# Tuning a nanobody against a DUF1844 protein

The target, a bacterial DUF1844 domain-containing protein: MADQDSNLPQKAPSVYDHIAMMIQQMAHVCWAKLGLQPDTITGKLEQNLEEAKVAIDVVASLVRVLEPQLDEEDRRQLQGMLRDLRLNFVQKSTEASS

The starting nanobody, numbered sequentially along its chain: QVQLVESGGGLVQAGGSLRLSCAASERISRFNPMGWFRQAPGKEREFVAAIIWNEGFTDYADSVKGRFTISRDNNKNTISLQMNSLKPEDTAVYYCAAGPPGSPYNTEAGYDHWGQGTQVTVSS

The predicted pose of the binder on its target:
């Protein structure tokens, strides 16, 4: 989240705005732990499937709380993202077993 | 499928202001990060600004912080970049971009849809 003081909104973000941002950040972490995006801190591609699973579970929990507040299009996008994370986790887990 | 079209570029004197707009051909969810990048001649394209949810959740390159403001319009299909206190160093082609939910928003790799660009030229 950016530190942008000169352009603060007229009213405070709701807890649901904050949850939306938490989902975005944890999804970043999950893509990185799947080895599909560089880690934000190190810039390297590294896989850690145990941590990817933790991140996916956190995203799922946050999505469950946020969904009732969303319109249909936003809900569809979040569910699609979660599905893609889960599919890639399965794919990566299968590759590691073989 | 999604087309992004920038507008609002032009020639402006140093110290001036310009407002860029980016229109999407179809609705883009708030979960799709949207951002602005720029490319000066002979340089790599660089991050300028992103909006990751709504106006309270933005990020900026250090070189533009405090001078540029990204926003979404009431119509979620359009984002804007207000550029104030322009410098000759801001001269570049400015590109609008959108990415999938959860993608890195401050790097080119996080974006899979790009506009054709609009030229901004800041004269001294």
């Amino acid at each position: 989240m950016a530190d942008q003081d000169s352009n603060l909104p007229q009213k405070a973000p709701s807890v649901y705005d904050h949850i939306a941002m938490m989902i975005q950040q944890m999804a970043h972490v999950c893509w990185a732990k799947l080895g599909l995006q560089p880690d934000t801190i190190t810039g390297k591609l590294e896989q850690n499937l145990e941590e990817a699973k933790v991140a996916i579970d956190v995203v799922a929990s946050l999505v469950r709380v946020l969904e009732p507040q969303l319109d249909e299009e936003d809900r569809r996008q979040l569910q699609g993202m979660l599905r893609d994370l889960r599919l890639n986790f399965v794919q990566k887990s299968t590759e590691a077993s073989s | 499928q999604v087309q992004l079209v920038e507008s609002g570029g032009g020639l402006v004197q140093a110290g001036g202001s310009l407002r860029l707009s980016c229109a999407a051909s179809e609705r883009i969810s708030r979960f799709n990060p949207m951002g602005w990048f720029r490319q000066a001649p002979g340089k790599e394209r660089e991050f300028v600004a992103a909006i990751i949810w709504n106006e309270g959740f933005t990020d900026y390159a250090d070189s533009v912080k405090g001078r540029f403001t990204i926003s979404r319009d009431n119509n979620k299909n359009t984002i804007s970049l207000q550029m104030n206190s322009l410098k000759p160093e801001d001269t570049a082609v400015y590109y609008c971009a959108a990415g999938p939910p959860g993608s890195p928003y401050n790097t080119e790799a996080g974006y899979d849809h790009w506009g054709q660009g609009t030229q901004v030229t800041v004269s001294s």

All structures and binding effects here are predicted from modelled interfaces, not measured.

## Mutant 1

Q: What consequence do I52→S and D59→N in CDR2, with G102→R in CDR3, have for binding?

A: Predicted binding becomes weaker, with no reliable pose. The starting design remains the template, the best design so far. Its I52 lies against target M21 and Q24, G102 hydrogen-bonds to Q24 through its backbone, and D59 has no lasting contact. Serine may leave a gap, and arginine may crowd the interface.

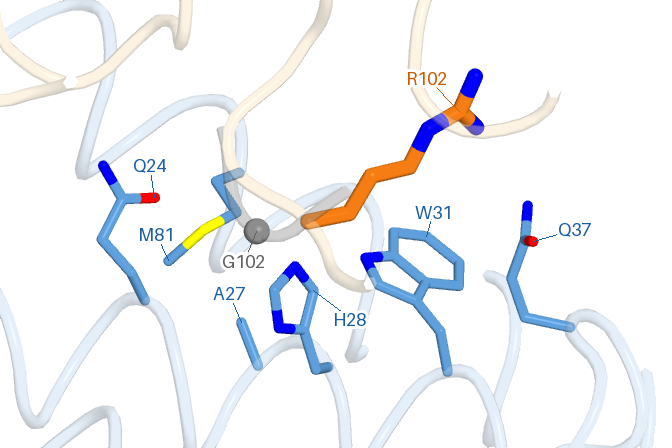
G102→R overlaid on the template's pose near target Q24, H28 and W31, with the old side chain gray, the new orange and target residues blue. Dashes in these pictures mark polar contacts in a single prediction; the discussion ignores those that don't recur across predictions.

## Mutant 2

Q: Is binding gained or reduced with R27→H and R30→G in CDR1, plus P101→L in CDR3?

A: Reduced, in the prediction, and the placement becomes uncertain. The template's R27 forms salt bridges with target D71 and D74, R30 pairs with D74, and P101 rests on M81. Removing positive charge beside this acidic patch is a plausible cause.

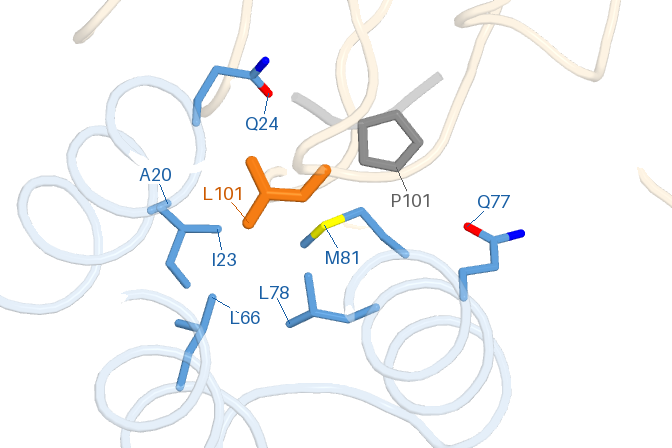
P101→L near target Q77, L78 and M81.

## Mutant 3

Q: Is the R30→P, I52→T, N54→T mutant a weaker or stronger partner?

A: Weaker, the model suggests, without settling on a pose. Proline cannot keep R30's salt bridge to target D74. In CDR2, threonine offers target M21 less hydrophobic surface than I52 and may not reach target D17, N54's hydrogen-bond partner.

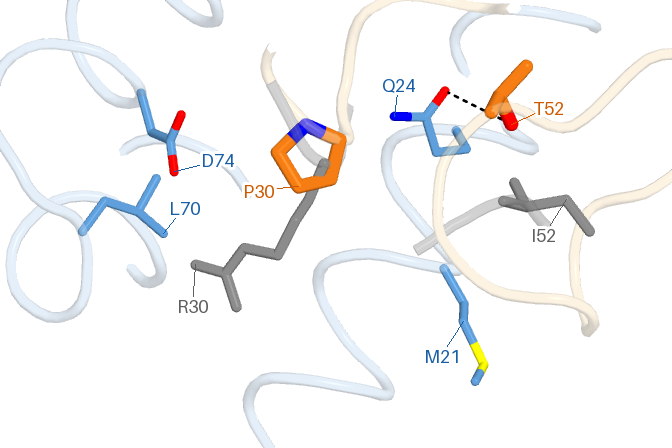
I52→T and R30→P with target M21, Q24, L70 and D74.

## Mutant 4

Q: Are G56→L in CDR2 and P104→S and Y105→R in CDR3 likely to make the binder stickier?

A: No, likely about unchanged, so the template stays. L56 settles against target P9 and P13, where glycine only grazed P9. S104 loosens proline's contact with target H28 and Q37, while R105 merely brushes target M21. Gains and losses may cancel.

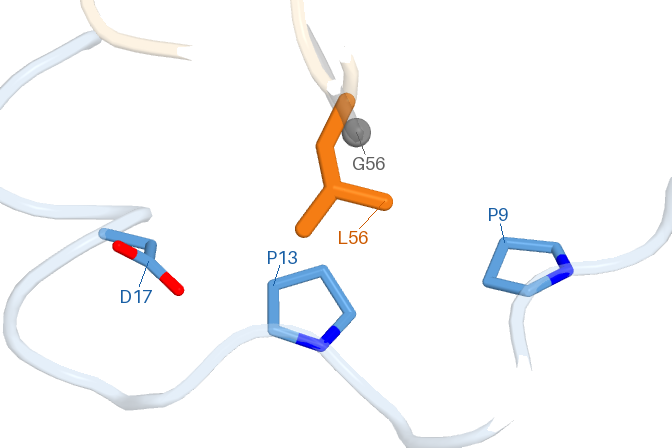
G56→L beside target P9, P13 and D17.

## Mutant 5

Q: Are F57→M in CDR2 and Y105→F deleterious to binding?

A: No, they are predicted to be roughly neutral, and neither is kept. F57 covers target P13, D17, H18 and M21, whereas methionine touches A20 and M21. F105 only skims target Q24. An aromatic ring at binder position 57 seems dispensable.

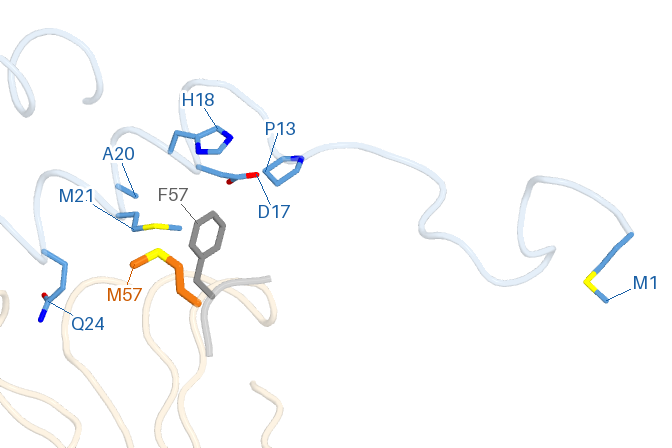
F57→M among target P13, D17, H18, A20 and M21.

## Mutant 6

Q: What consequence do I52→L, N54→Y and T58→Y, all in CDR2, have for binding?

A: Modelled binding weakens, and no dependable pose emerges. Leucine branches differently from isoleucine and may fit poorly against target M21 and Q24. Tyrosine could be too bulky for N54's place beside target D17. T58 has no regular contact to lose.

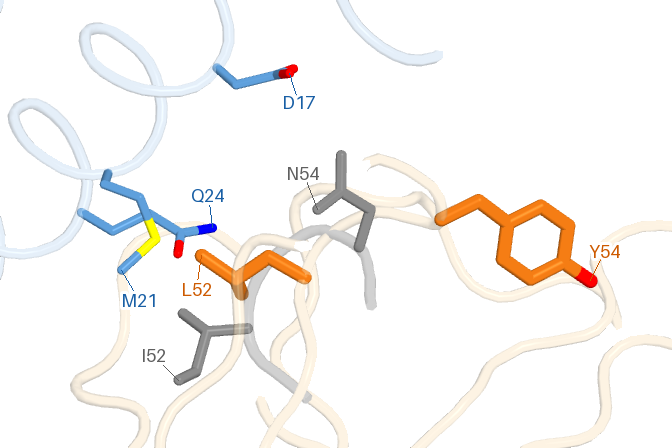
I52→L and N54→Y near target D17, M21 and Q24.

## Mutant 7

Q: Is binding gained or reduced with D59→N and, in CDR3, S103→A?

A: Neither; predicted binding is about the same, and the template stands. N59 stays clear of the target. A103 gains a backbone hydrogen bond to target Q24 as I52 loses its own, whereas S103 only brushed target H28. This suggests D59→N is not what hurts mutant 1.

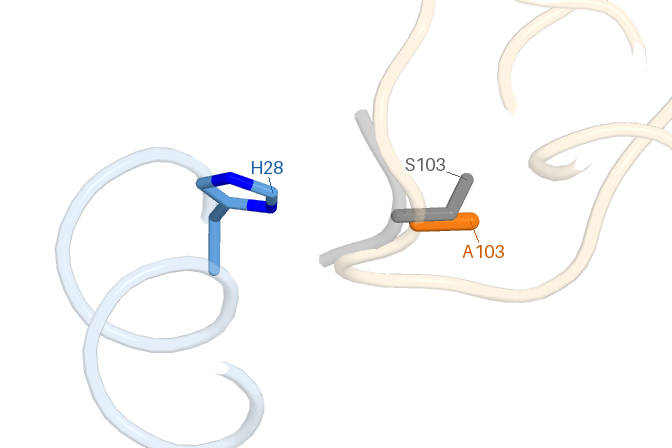
S103→A beside target H28.

## Mutant 8

Q: Is the P101→E, P104→L mutant a weaker or stronger partner?

A: Weaker, it appears from the model, which cannot place it reliably. These CDR3 prolines touch target M81 and target H28 and Q37, respectively. Mutant 4 tolerates losing P104, so suspicion falls on leucine's bulk or on placing a charge beside hydrophobic M81.

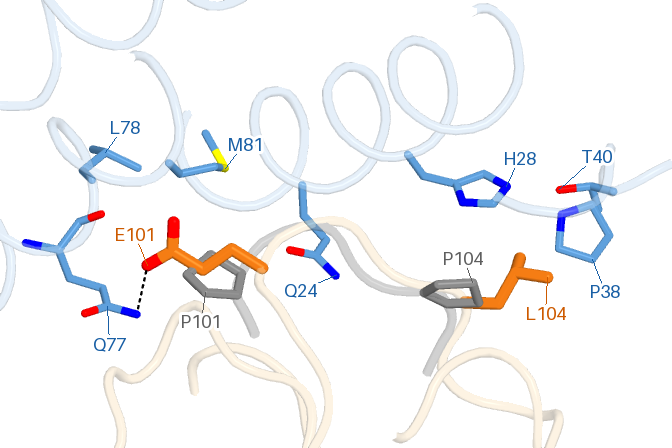
P101→E and P104→L near target H28, P38 and M81.

## Mutant 9

Q: Are R27→M, R30→T and N54→G likely to make the binder stickier?

A: No, likely less sticky, with an uncertain pose. The uncharged replacements cannot form CDR1's salt bridges to target D71 and D74, and glycine lacks the amide that bonds to target D17. Any of these losses could contribute.

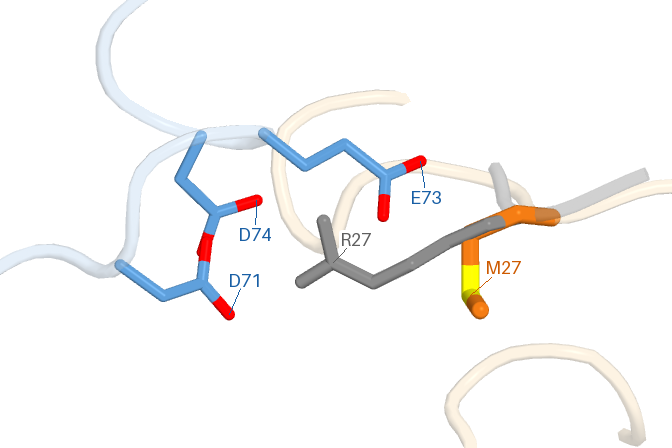
R27→M facing target D71, E73 and D74.

## Mutant 10

Q: Are R27→Y, F31→M and P101→Q deleterious to binding?

A: Yes, predicted to be deleterious, and the pose is unresolved. In the template's CDR1, F31 fills a largely hydrophobic pocket lined by target A20, L66, L70 and L78. Flexible methionine may fill it less well. R27's charge and P101's rigid ring also disappear.

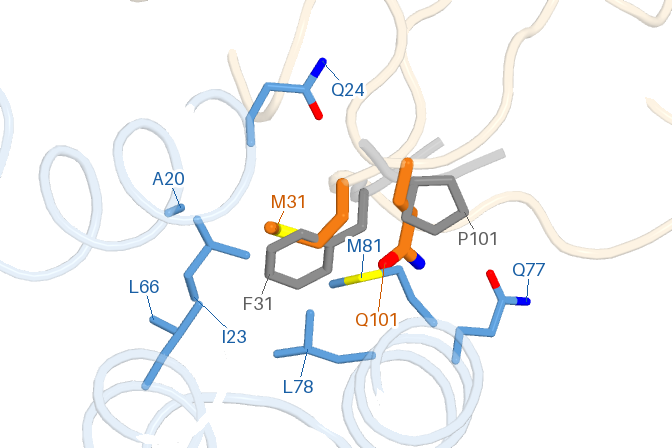
F31→M and P101→Q near target A20, L66, L78 and M81.

## Mutant 11

Q: What consequence do F31→E and I52→T have for binding?

A: Predicted binding becomes far weaker, with no trustworthy pose. In F31's place, glutamate would bury a negative charge among target leucines and beside acidic D74, which is probably costly. I52→T, next to target M21, may share the blame.

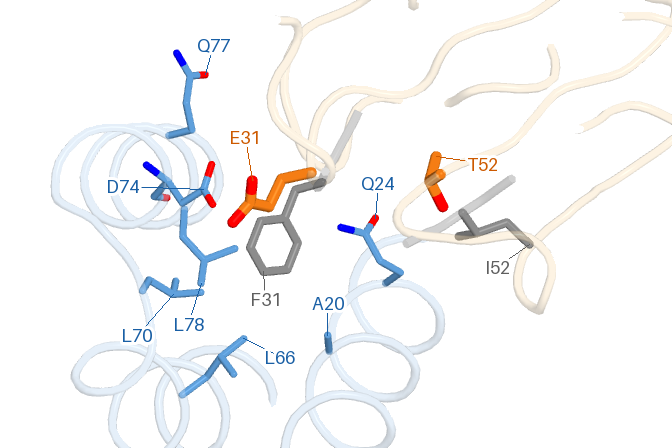
F31→E and I52→T with target Q24, L66, L70, D74 and L78.

## Mutant 12

Q: Is binding gained or reduced with R27→K, I52→T and W53→K?

A: Greatly reduced, the model predicts, and placement is again uncertain. K27 keeps its charge, but CDR2 loses W53, which hydrogen-bonds to target D17 and lies across D17 and A20. Lysine could pair with D17, yet probably cannot replace that flat ring. The swaps' separate effects are unknown.

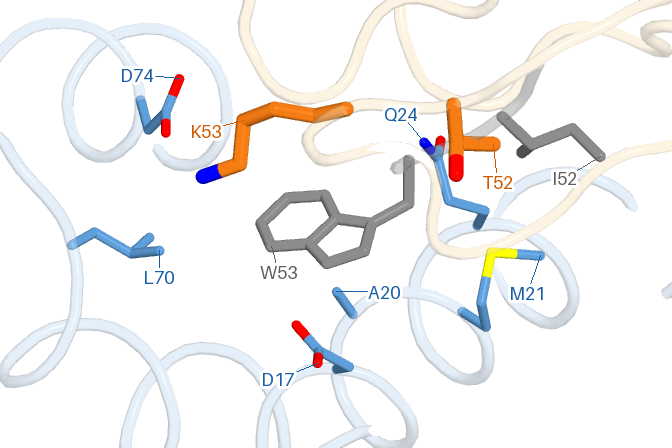
W53→K and I52→T overlaid on the template's pose near target D17, A20 and M21.

## Mutant 13

Q: Is the W53→Y, S103→R, P104→D mutant a weaker or stronger partner?

A: Far stronger in the prediction, and it becomes the template. Y53 preserves tryptophan's contacts with target D17 and A20 and adds M21, although N54 loses its bond to D17.

Where serine hardly touched the target, R103 lies against target W31 and hydrogen-bonds to Q37 and the L36 backbone. D104 trades proline's packing for hydrogen bonds to target H28 and Q37. This CDR3 network plausibly explains the gain, though no swap is tested alone.

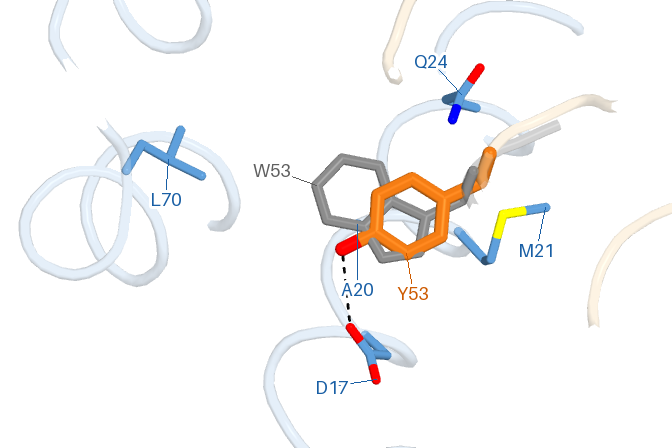
W53→Y beside target D17, A20 and M21.

## Mutant 14

Q: Are I52→V and, in CDR3, G110→F likely to make the binder stickier?

A: Yes, likely stickier, and both enter the template. F110 reaches target Q37, which glycine does not. The smaller V52 only grazes target M21 and Q24. Meanwhile, binder N32 gains a hydrogen bond to target Q77, and G102 exchanges its backbone bond to target Q37 for one with H28. The added ring or this resettling may help.

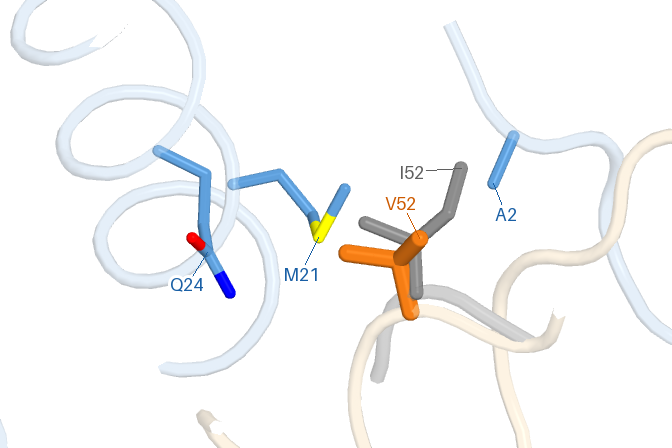
I52→V near target M21 and Q24.

## Mutant 15

Q: Are G56→S and F57→N in CDR2, with T107→I in CDR3, deleterious to binding?

A: No; they are predicted to be advantageous and are carried forward. S56 makes no lasting contact, N57 touches target M21 as phenylalanine did, and I107 just reaches target P38. Binder D104 also settles against target Q37. These small changes do not clearly explain the gain.

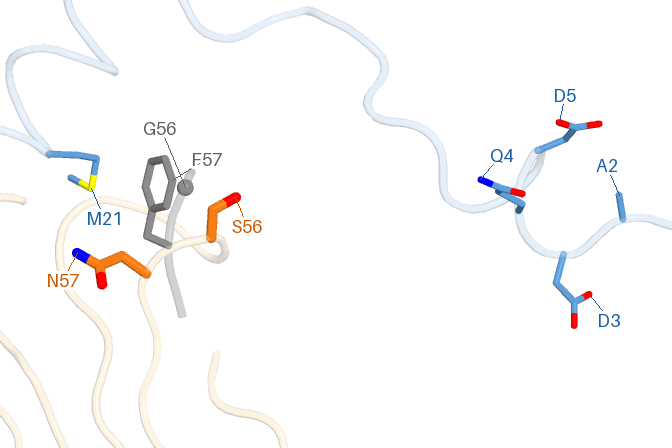
F57→N and G56→S near target M21 and the target's N-terminal residues.

## Mutant 16

Q: What consequence do F31→M and G102→N have for binding?

A: Computed binding becomes far weaker, so the template stays. M31 keeps target D74 and L78 but loses A20, L66 and L70. N102 gains contacts with target W31 and M81, yet gives up glycine's backbone bonds to Q24 and H28. Binder N32 and Y53 lose hydrogen bonds too. An underfilled pocket, a displaced CDR3 or both could be responsible.

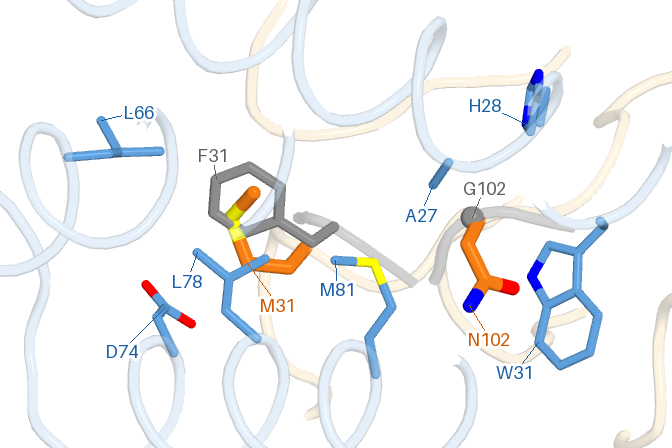
F31→M and G102→N with target H28, W31, L66, L78 and M81.

## Mutant 17

Q: Is binding gained or reduced with F31→Y, D104→S and Y105→T?

A: Gained, by prediction, and all are kept. Y31 retains phenylalanine's pocket contacts. S104 still hydrogen-bonds to target Q37 but lets go of H28, and T105 skims target Q24 instead of H28. Binder I107 now rests on target P38. Smaller side chains may let CDR3 settle better, though the contacts give no decisive explanation.

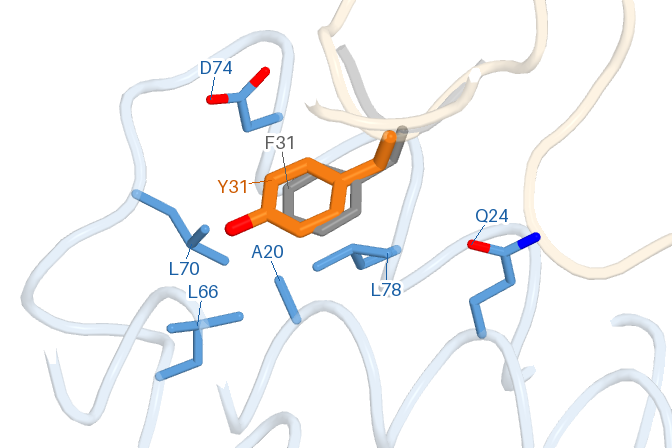
F31→Y among target A20, L66, L70, D74 and L78.

## What the target wants

Mutant 17 is the best design overall, with a confidently modelled interface and far better predicted binding than the start.

Its sequence: QVQLVESGGGLVQAGGSLRLSCAASERISRYNPMGWFRQAPGKEREFVAAIVYNESNTDYADSVKGRFTISRDNNKNTISLQMNSLKPEDTAVYYCAAGPPGRSTNIEAFYDHWGQGTQVTVSS

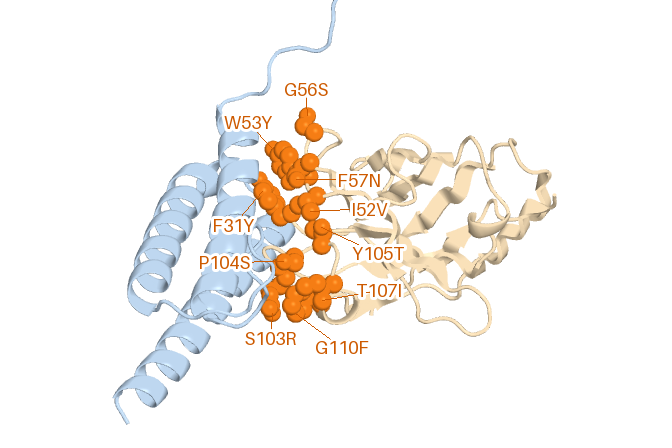
The final complex, with the target pale blue, the binder pale orange and side chains that differ from the start as orange spheres.

The predictions favor aromatic rings at two binder positions: 31, in the target's A20, L66, L70 and L78 pocket, and 53, where a hydrogen-bond donor also meets target D17. In CDR1, they favor R27 facing target D71 and D74, with polar S29 and N32 bonding to target D74 and Q77. Valine or isoleucine suits position 52, while 57 accepts asparagine, which finally bonds to target Q24.

In CDR3, they favor P101 against target M81, G102 beside target H28, and arginine at 103 reaching target W31, L36 and Q37. A small polar residue at 104 bonds to Q37, with hydrophobic I107 and F110 covering target P38 and Q37.

They argue against nonaromatic residues at 31 or 53, serine, threonine or leucine at 52, and replacing R27, R30, P101 or G102. Since every swap is tested alongside others, these preferences remain inferences.